The target is the phosphonate C-P lyase system protein PhnH from Macrococcus.

Target sequence: MYVHEMTRMFRQVMDAMSKPGVINETDGISHRTSYSDAMYLLLQTLLDNEVSFHLLNGSQSDVDEINLLLNSKVSDIASADYIVMKQHELVDVRRLSDSKKGTYIDPEISATWIIEVESFTAGENYLLKGPGIKGDKVVVIPGVYELLNIRNQLCASFPLGVDLIFVTDKEVMCIPRTTVVKEVN

Starting minibinder: MKFGFKNKEMFKRAIDIVSDEDLEDVVEAFKKYFKNASKAFDDENSDEAYEESAKFLRELVEERKKR

The two are predicted to dock like this:
């Protein structure tokens, strides 16, 4: 049990949600999984038996790894509290349009996307604007153009939407539903 | 009217697992998030959204203290 590391991860995620686009370094942990330190710590922090997850385009062995280690409920994409995406599984993201996005009465009953990416130093540029951003901010994220277009569709009618946590092997960065996101060249 | 980051289970899990030593700091981080996120609403709805979220957080903390 990594109680102190999990506590810091909660604070790092909340800070990143409050300051969209800010990149926070995560703790290293000792573990025996196919996931990076940051990804596993994040999953251990957020997943338990009270929530459900869907591993997008994942193998059954990858699903079983999360289920056995973290005791979280497996569900289809339309019912999942968390949609987990490993970097190599980002090639077909069209099913993300089926994500829970809440209702006007219960907007918090919505999916959170956990998205593994290679780095925040290479890839396409996106302009972020909204709460927690002074003026605007440019972030760099590889391989997520279609994913962010689908996110923008899901988030079009506030307070409905989904919230995004991007993770590398050592870093987290967030884009909540309240952030205006557009590609820049 | 609620904020969008996560269903209530994430906040419940955080309050359940953090140490007594860290509880106040975690609570302040959540309040800061709610305050910033409430700015997505107009002024009247912003205050209501914040107060609703702050009440939810206070209830979680009080529930923890009974353990």
């Amino acid at each position: 049990m990594y109680v102190h590391e999990m506590t810091r991860m909660f604070r790092q995620v909340m800070d990143a949600m409050s300051k969209p686009g800010v990149i926070n370094e995560t703790d290293g942990i000792s573990h025996r999984t196919s996931y990076s330190d940051a990804m596993y710590l994040l999953l251990q922090t957020l997943l338990d038996n009270e929530v459900s997850f869907h591993l997008l385009n994942g193998s059954q062995s990858d699903v079983d790894e999360i289920n056995l280690l973290l005791n979280s409920k497996v569900s289809d994409i339309a019912s999942a509290d968390y949609i987990v995406m490993k970097q190599h599984e980002l090639v077909d993201v069209r099913r993300l349009s089926d994500s829970k996005k809440g209702t006007y009465i219960d907007p918090e009953i919505s999916a959170t996307w956990i998205i593994e990416v290679e780095s925040f130093t290479a890839g396409e540029n996106y302009l972020l604007k909204g709460p927690g951003i002074k003026g605007d901010k440019v972030v760099v994220i590889p391989g997520v153009y279609e994913l962010l277009n689908i996110r923008n569709q899901l988030c079009a009618s506030f307070p409905l939407g989904v919230d995004l946590i991007f993770v590398t092997d050592k870093e987290v960065m967030c884009i909540p539903r309240t952030t205006v996101v557009k590609e820049v060249n | 009217m609620k904020f969008g980051f996560k269903n209530k289970e994430m906040f419940k899990r955080a309050i359940d697992i953090v140490s007594d030593e860290d509880l106040e700091d975690v609570v302040e981080a959540f309040k800061k998030y709610f305050k910033n996120a409430s700015k997505a609403f107009d002024d009247e709805n912003s205050d209501e959204a914040y107060e609703e979220s702050a009440k939810f957080l206070r209830e979680l903390v009080e529930e923890r203290k009974k353990r």

All structures and binding changes described here were predicted by computation, and none was observed experimentally.

## Variant 1: E9S

Predicted affinity rose with E9S, which became the running best. Glu9, in the binder's first helix, had rested against target Val51, whereas Ser9 only grazed Val51 and Tyr82. Added contact did not explain the gain. A small, neutral side chain may suit a site near the target's acidic Glu50 and Asp81.

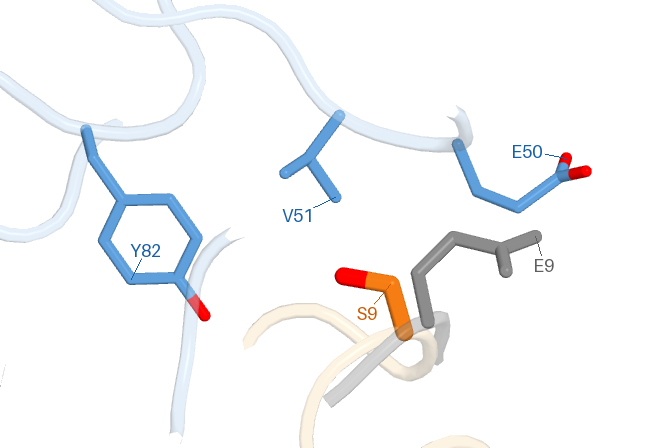
E9S beside target Glu50, Val51 and Tyr82, with the old side chain gray, the new one orange and target residues blue. Throughout, dashed lines are the polar contacts of just the one model drawn; some don't hold up in repeat predictions, and the text doesn't count them.

## Variant 2: F5R

F5R ranked lower and was dropped. Phe5, in the binder's N-terminal loop, had lightly touched target Phe158, Asp163 and Arg177. Arg5 instead formed a salt bridge with target Asp81 and a hydrogen bond to the Glu50 backbone. The pose shifted, and binder Arg13 lost its packing against target Leu46. The new polar contacts apparently did not repay the rearrangement.

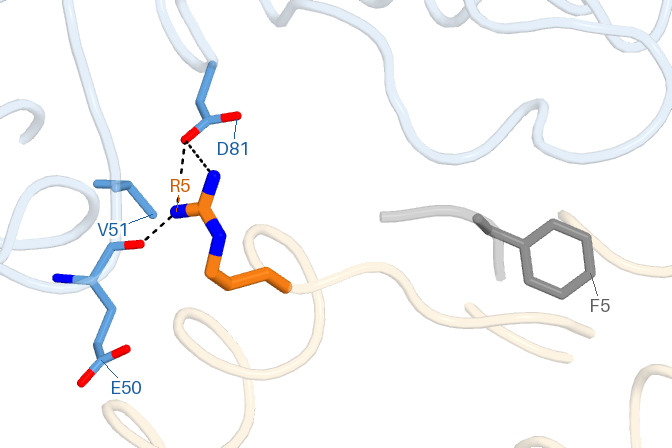
F5R with target Glu50, Val51 and Asp81, the old binder laid onto the new pose.

## Variant 3: K6S

K6S gave a large predicted gain and became the running best. Lys6 had only skimmed target Glu108 and Asp163 from the N-terminal loop. Ser6 nestled against target Asp81 and Tyr82, hydrogen-bonded to Thr112 and the Asp81 backbone, and paired its own backbone with that of Ser110. Binder Ser9 also gained a hydrogen bond to target Tyr82. The short hydroxyl side chain probably let the loop approach closely enough to make these bonds.

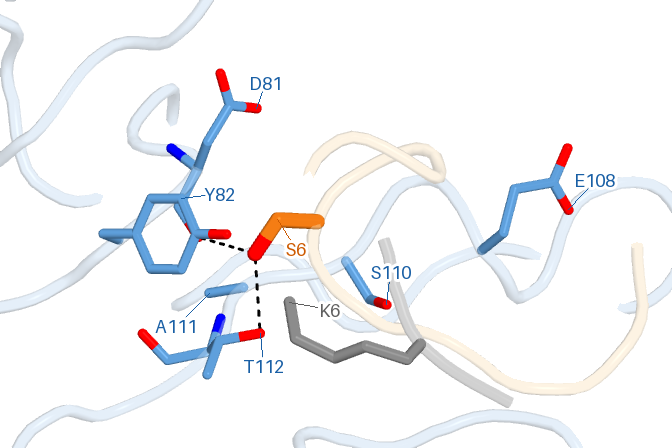
K6S with target Asp81, Tyr82, Ser110 and Thr112, the old binder laid onto the new pose.

## Variant 4: G4P/N36V/F41Y

Together, G4P/N36V/F41Y raised predicted affinity, and all three were carried forward. In the N-terminal loop, Pro4 made only glancing contact, as glycine had, though proline restricts the backbone. In the second helix, Val36 traded asparagine's hydrogen bond to the target Ser18 backbone for packing against Ser18 and Pro131. Tyr41, in the following loop, kept phenylalanine's contact with target Phe158. Binder Asn7 also gained a hydrogen bond to target Thr112. No single replacement could be credited.

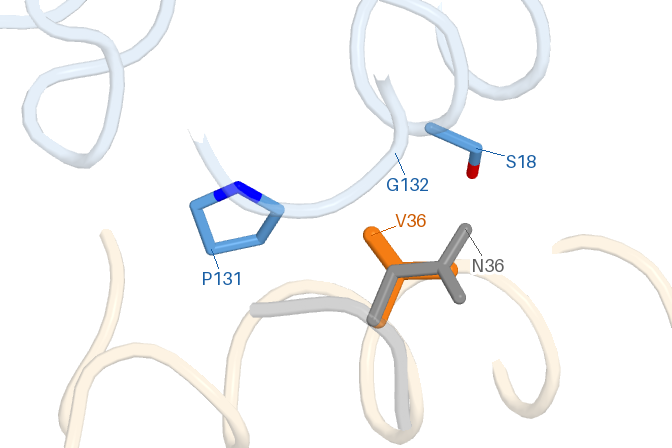
N36V with target Ser18, Pro131 and Gly132.

## Variant 5: D25E

D25E left predicted affinity about level and was not kept. Asp25, in the second helix, had been at the edge of contact with target Arg11. The longer Glu25 lay against that arginine and formed a salt bridge, perhaps too exposed to water to add much.

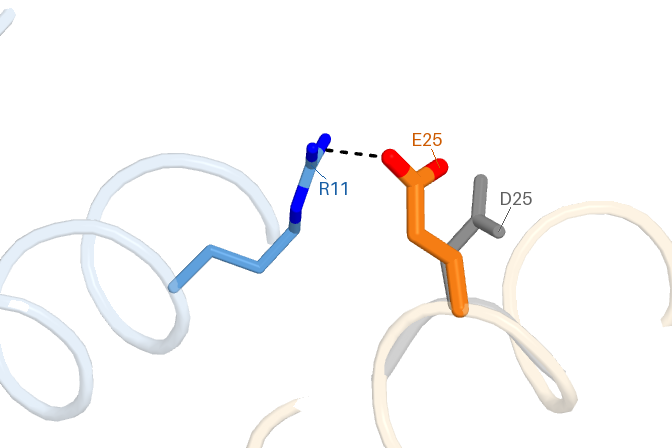
D25E with target Arg11.

## Variant 6: F11Q/A14M/D25S

A large predicted loss followed F11Q/A14M/D25S, and the set was discarded. In the first helix, Gln11 gave up phenylalanine's contact with target Met14, while binder Met14 reached target Thr7 as well as Phe10, which alanine had already touched. Ser25 lay against target Arg11 without a negative charge. The pose shifted, breaking the loop's hydrogen bonds to target Arg177 and Thr112. Lost hydrophobic packing, crowding and the missing charge could each have contributed.

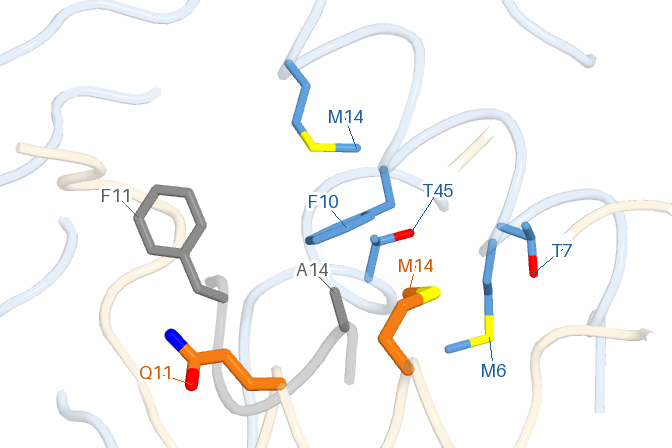
A14M and F11Q with target Thr7, Phe10 and Met14.

## Variant 7: R13K

R13K ranked about the same, so the first helix kept its arginine. Arg13 had lain along target Phe10 and Thr45 through Asp48, forming a salt bridge with Asp48 and hydrogen bonds to the Gln44 and Thr45 backbone. Lys13 lost the salt bridge and some packing, but kept those hydrogen bonds and added one to the Leu47 backbone. Either long, positive side chain seemed able to serve these carbonyls.

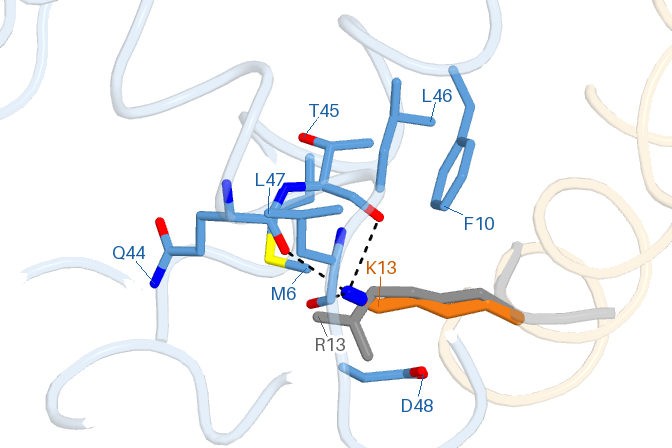
R13K with target Phe10, Gln44, Thr45, Leu47 and Asp48.

## Variant 8: K39R

The prediction hardly moved with K39R, which was set aside. Both residues leaned on target Pro131 from the second helix, and arginine's larger charged group found no new partner.

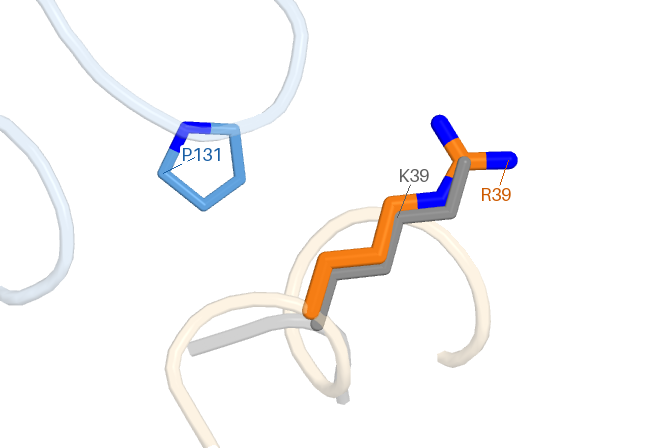
K39R with target Pro131.

## Variant 9: Y41F

Restoring phenylalanine through Y41F made no clear predicted difference, and Tyr41 stayed. Both rings lay against target Phe158, and Phe41 also reached Pro159. The hydroxyl therefore seemed dispensable, making F41Y an unlikely source of the gain in variant 4.

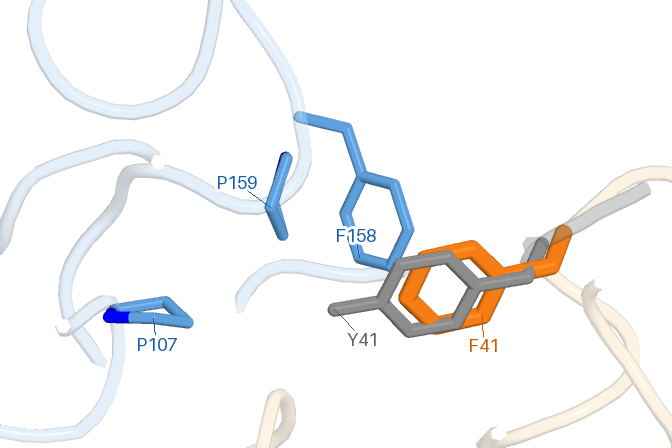
Y41F with target Pro107, Phe158 and Pro159.

## Variant 10: A14L

Predicted affinity fell with A14L, and it was rejected. Leu14 touched target Phe10 just as alanine had, but binder Ile17 lost contact with Phe10 and binder Val18 with target Thr7. The larger side chain probably held this end of the first helix away from the target.

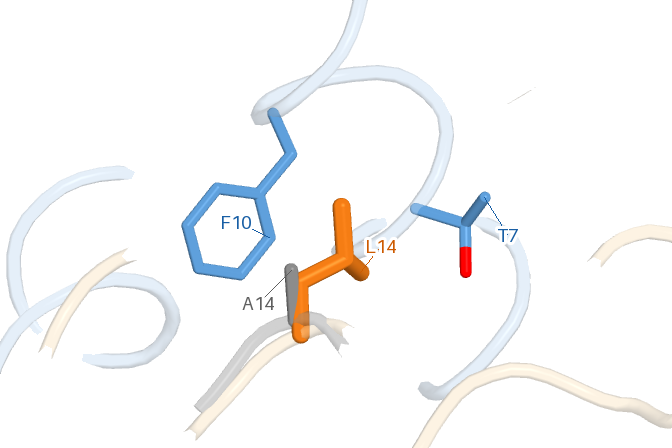
A14L with target Thr7 and Phe10.

## Variant 11: K2R

K2R brought neither a predicted gain nor a loss and was not adopted. Near the binder's N-terminus, Lys2 had rested on target Glu108, while Arg2 only brushed Ile105, Asp106 and Glu108. A new backbone hydrogen bond from binder Phe3 to Glu108 may have offset the looser contact.

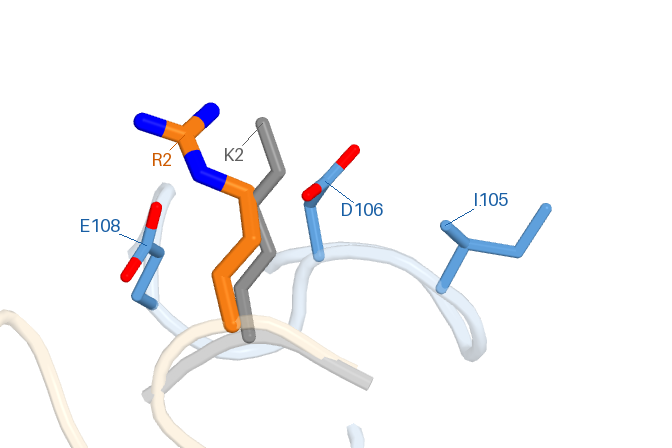
K2R with target Ile105, Asp106 and Glu108.

## Variant 12: D25R

D25R ranked far lower, and Asp25 was retained. Where aspartate had offered an opposite charge near target Arg11, Arg25 pressed a positive one against it. Binder Lys32 also came close to target Lys19. Repulsion was the likely cause, consistent with the tolerance for glutamate at position 25.

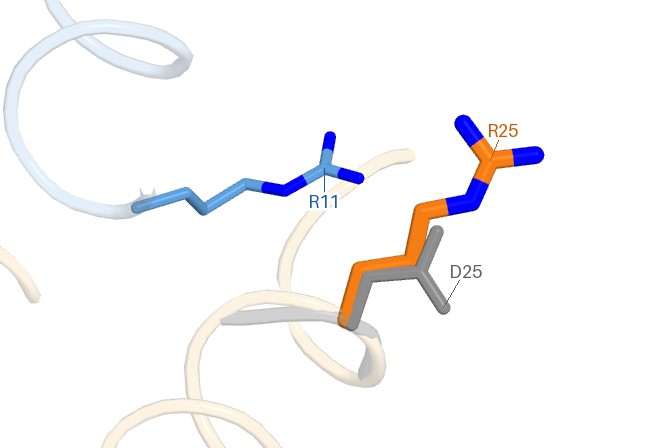
D25R with target Arg11.

## Variant 13: K32R

With K32R, predicted affinity held steady and the running best stood. Lysine and arginine each made only marginal contact with target Ser18 from the second helix, so the exchange altered neither charge nor packing appreciably.

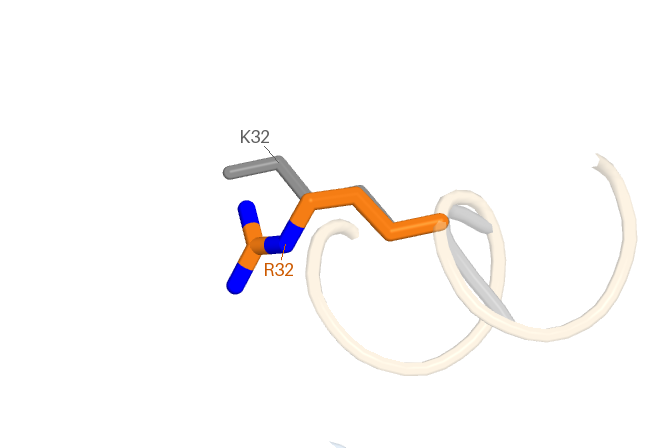
K32R, with no target residue close enough to be drawn.

## Variant 14: P4L

P4L ranked level with the running best and was left out. Pro4 had grazed target Pro107 and Pro159, and Leu4 made no lasting contact. Binder Lys8 regained a salt bridge with target Glu108. Proline's rigidity did not appear essential in this loop.

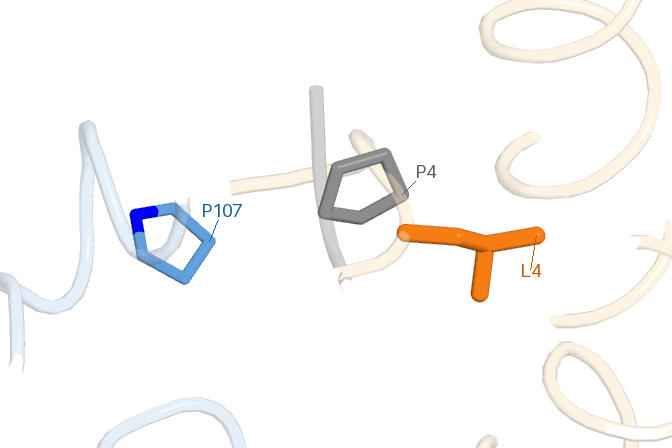
P4L with target Pro107.

## Variant 15: A14I

A14I produced a predicted loss, so Ala14 remained. Ile14 still met target Phe10, but neighbouring binder Arg13 lost its packing against Phe10 and Thr45, and the loop's backbone hydrogen bond to target Arg177 moved from Phe5 to Pro4. As with leucine, extra bulk seemed to disturb the surrounding fit without finding a new partner.

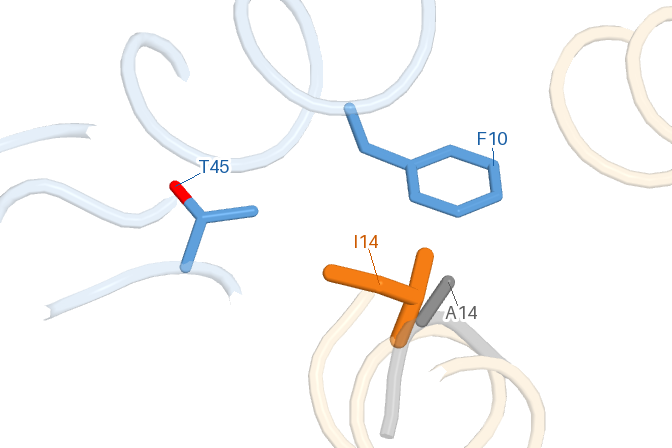
A14I with target Phe10 and Thr45.

## Variant 16: S9K/V36N/Y41K

Predicted affinity fell sharply with S9K/V36N/Y41K, and none of the three was kept. Lys9 reached further than serine, contacting target Val51 and forming a salt bridge with Asp81. Asn36 regained its hydrogen bond to the target Ser18 backbone but lost valine's packing against Ser18 and Pro131. Lys41 still touched target Phe158, though without an aromatic ring, and binder Lys39 left Pro131. Poorer hydrophobic packing around Pro131 and Phe158 was a plausible cause, but the replacements could not be judged separately.

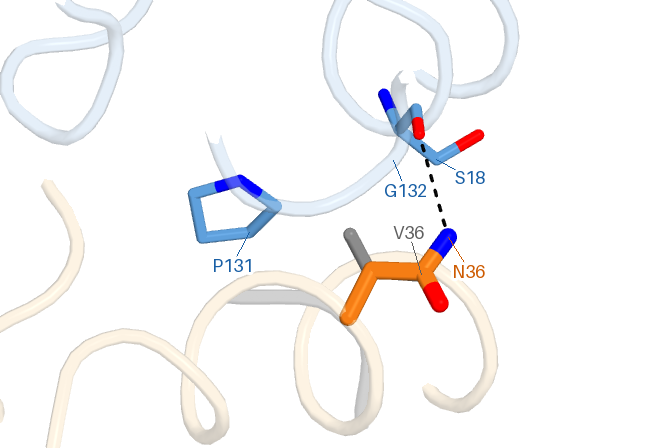
V36N with target Ser18, Pro131 and Gly132.

## Variant 17: F30I

F30I ranked higher and became the running best. Phe30, in the second helix, had contacted target Met14, whereas Ile30 met both Met14 and Phe10. Binder Val26 also reached Phe10, and Asp25 settled against target Arg11, although binder Met10 and Arg13 lost some packing. The smaller, branched side chain may have let the second helix sit closer to this hydrophobic surface.

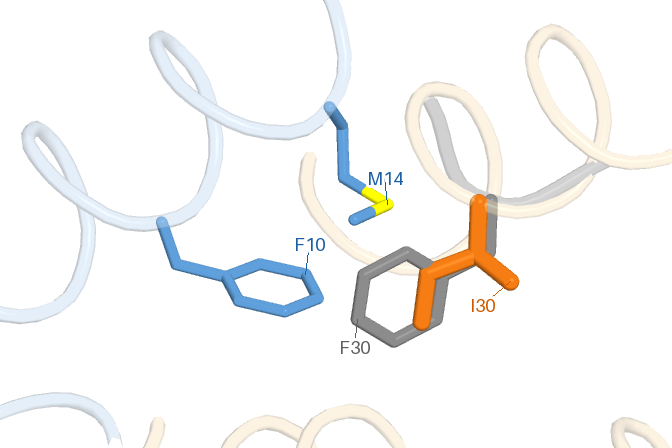
F30I with target Phe10 and Met14.

## Variant 18: M1G

M1G left the ranking essentially unchanged and was not carried forward. The terminal Met1 had made no persistent contact, and Gly1 only skimmed target Ile105 and Pro107. Binder Lys2 lost contact with Ile105 and Ser9 lost its hydrogen bond to target Tyr82, without evident cost.

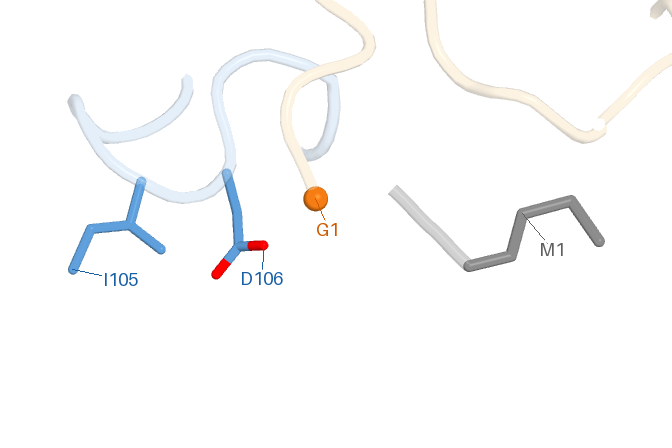
M1G with target Ile105 and Asp106, the old binder laid onto the new pose.

## The final design

The best design was variant 17, carrying G4P/K6S/E9S/F30I/N36V/F41Y. It ranked far higher than the start, and its interface was predicted with confidence.

Final sequence: MKFPFSNKSMFKRAIDIVSDEDLEDVVEAIKKYFKVASKAYDDENSDEAYEESAKFLRELVEERKKR

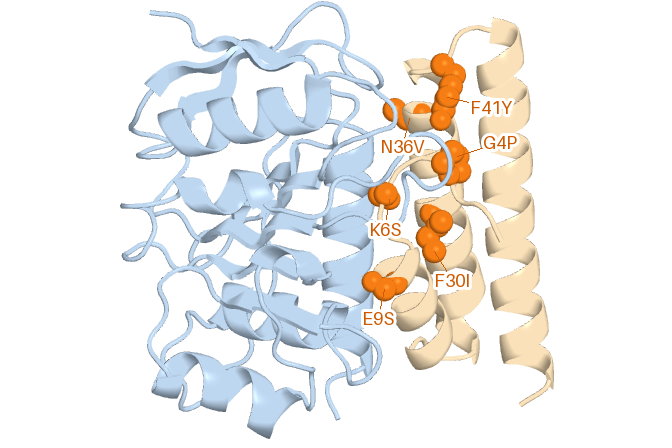
The whole final complex, with the target pale blue, the binder pale orange and side chains that differ from the start as orange spheres.

## What the predictions favored

The core of the modelled interface was the target helix bearing Phe10, Arg11 and Met14. The predictions favored hydrophobic binder residues of fitting size there: Met10, Phe11, Val26 and Tyr33 were retained, isoleucine outranked phenylalanine at position 30, and alanine outranked leucine and isoleucine at position 14. Position 25, facing target Arg11, accepted either acidic residue. Position 13 accepted arginine or lysine against the target backbone around Gln44 and Thr45.

Near target Asp81, Tyr82 and Thr112, small polar residues were favored at binder positions 6 and 9. K6S gave the largest single predicted gain, although in the final model Asn7 made the hydrogen bonds to Asp81 and Thr112. At the other end of the interface, either phenylalanine or tyrosine at position 41 suited target Phe158. Valine at position 36 appeared to suit target Pro131, but was never tested alone. Positions 1, 2, 4, 32 and 39 tolerated the single replacements tried.

The predictions argued against bulk at position 14, a positive charge facing target Arg11, and arginine in place of binder Phe5. New salt bridges alone were a poor guide, since those made from positions 5, 9 and 25 never came with a predicted gain.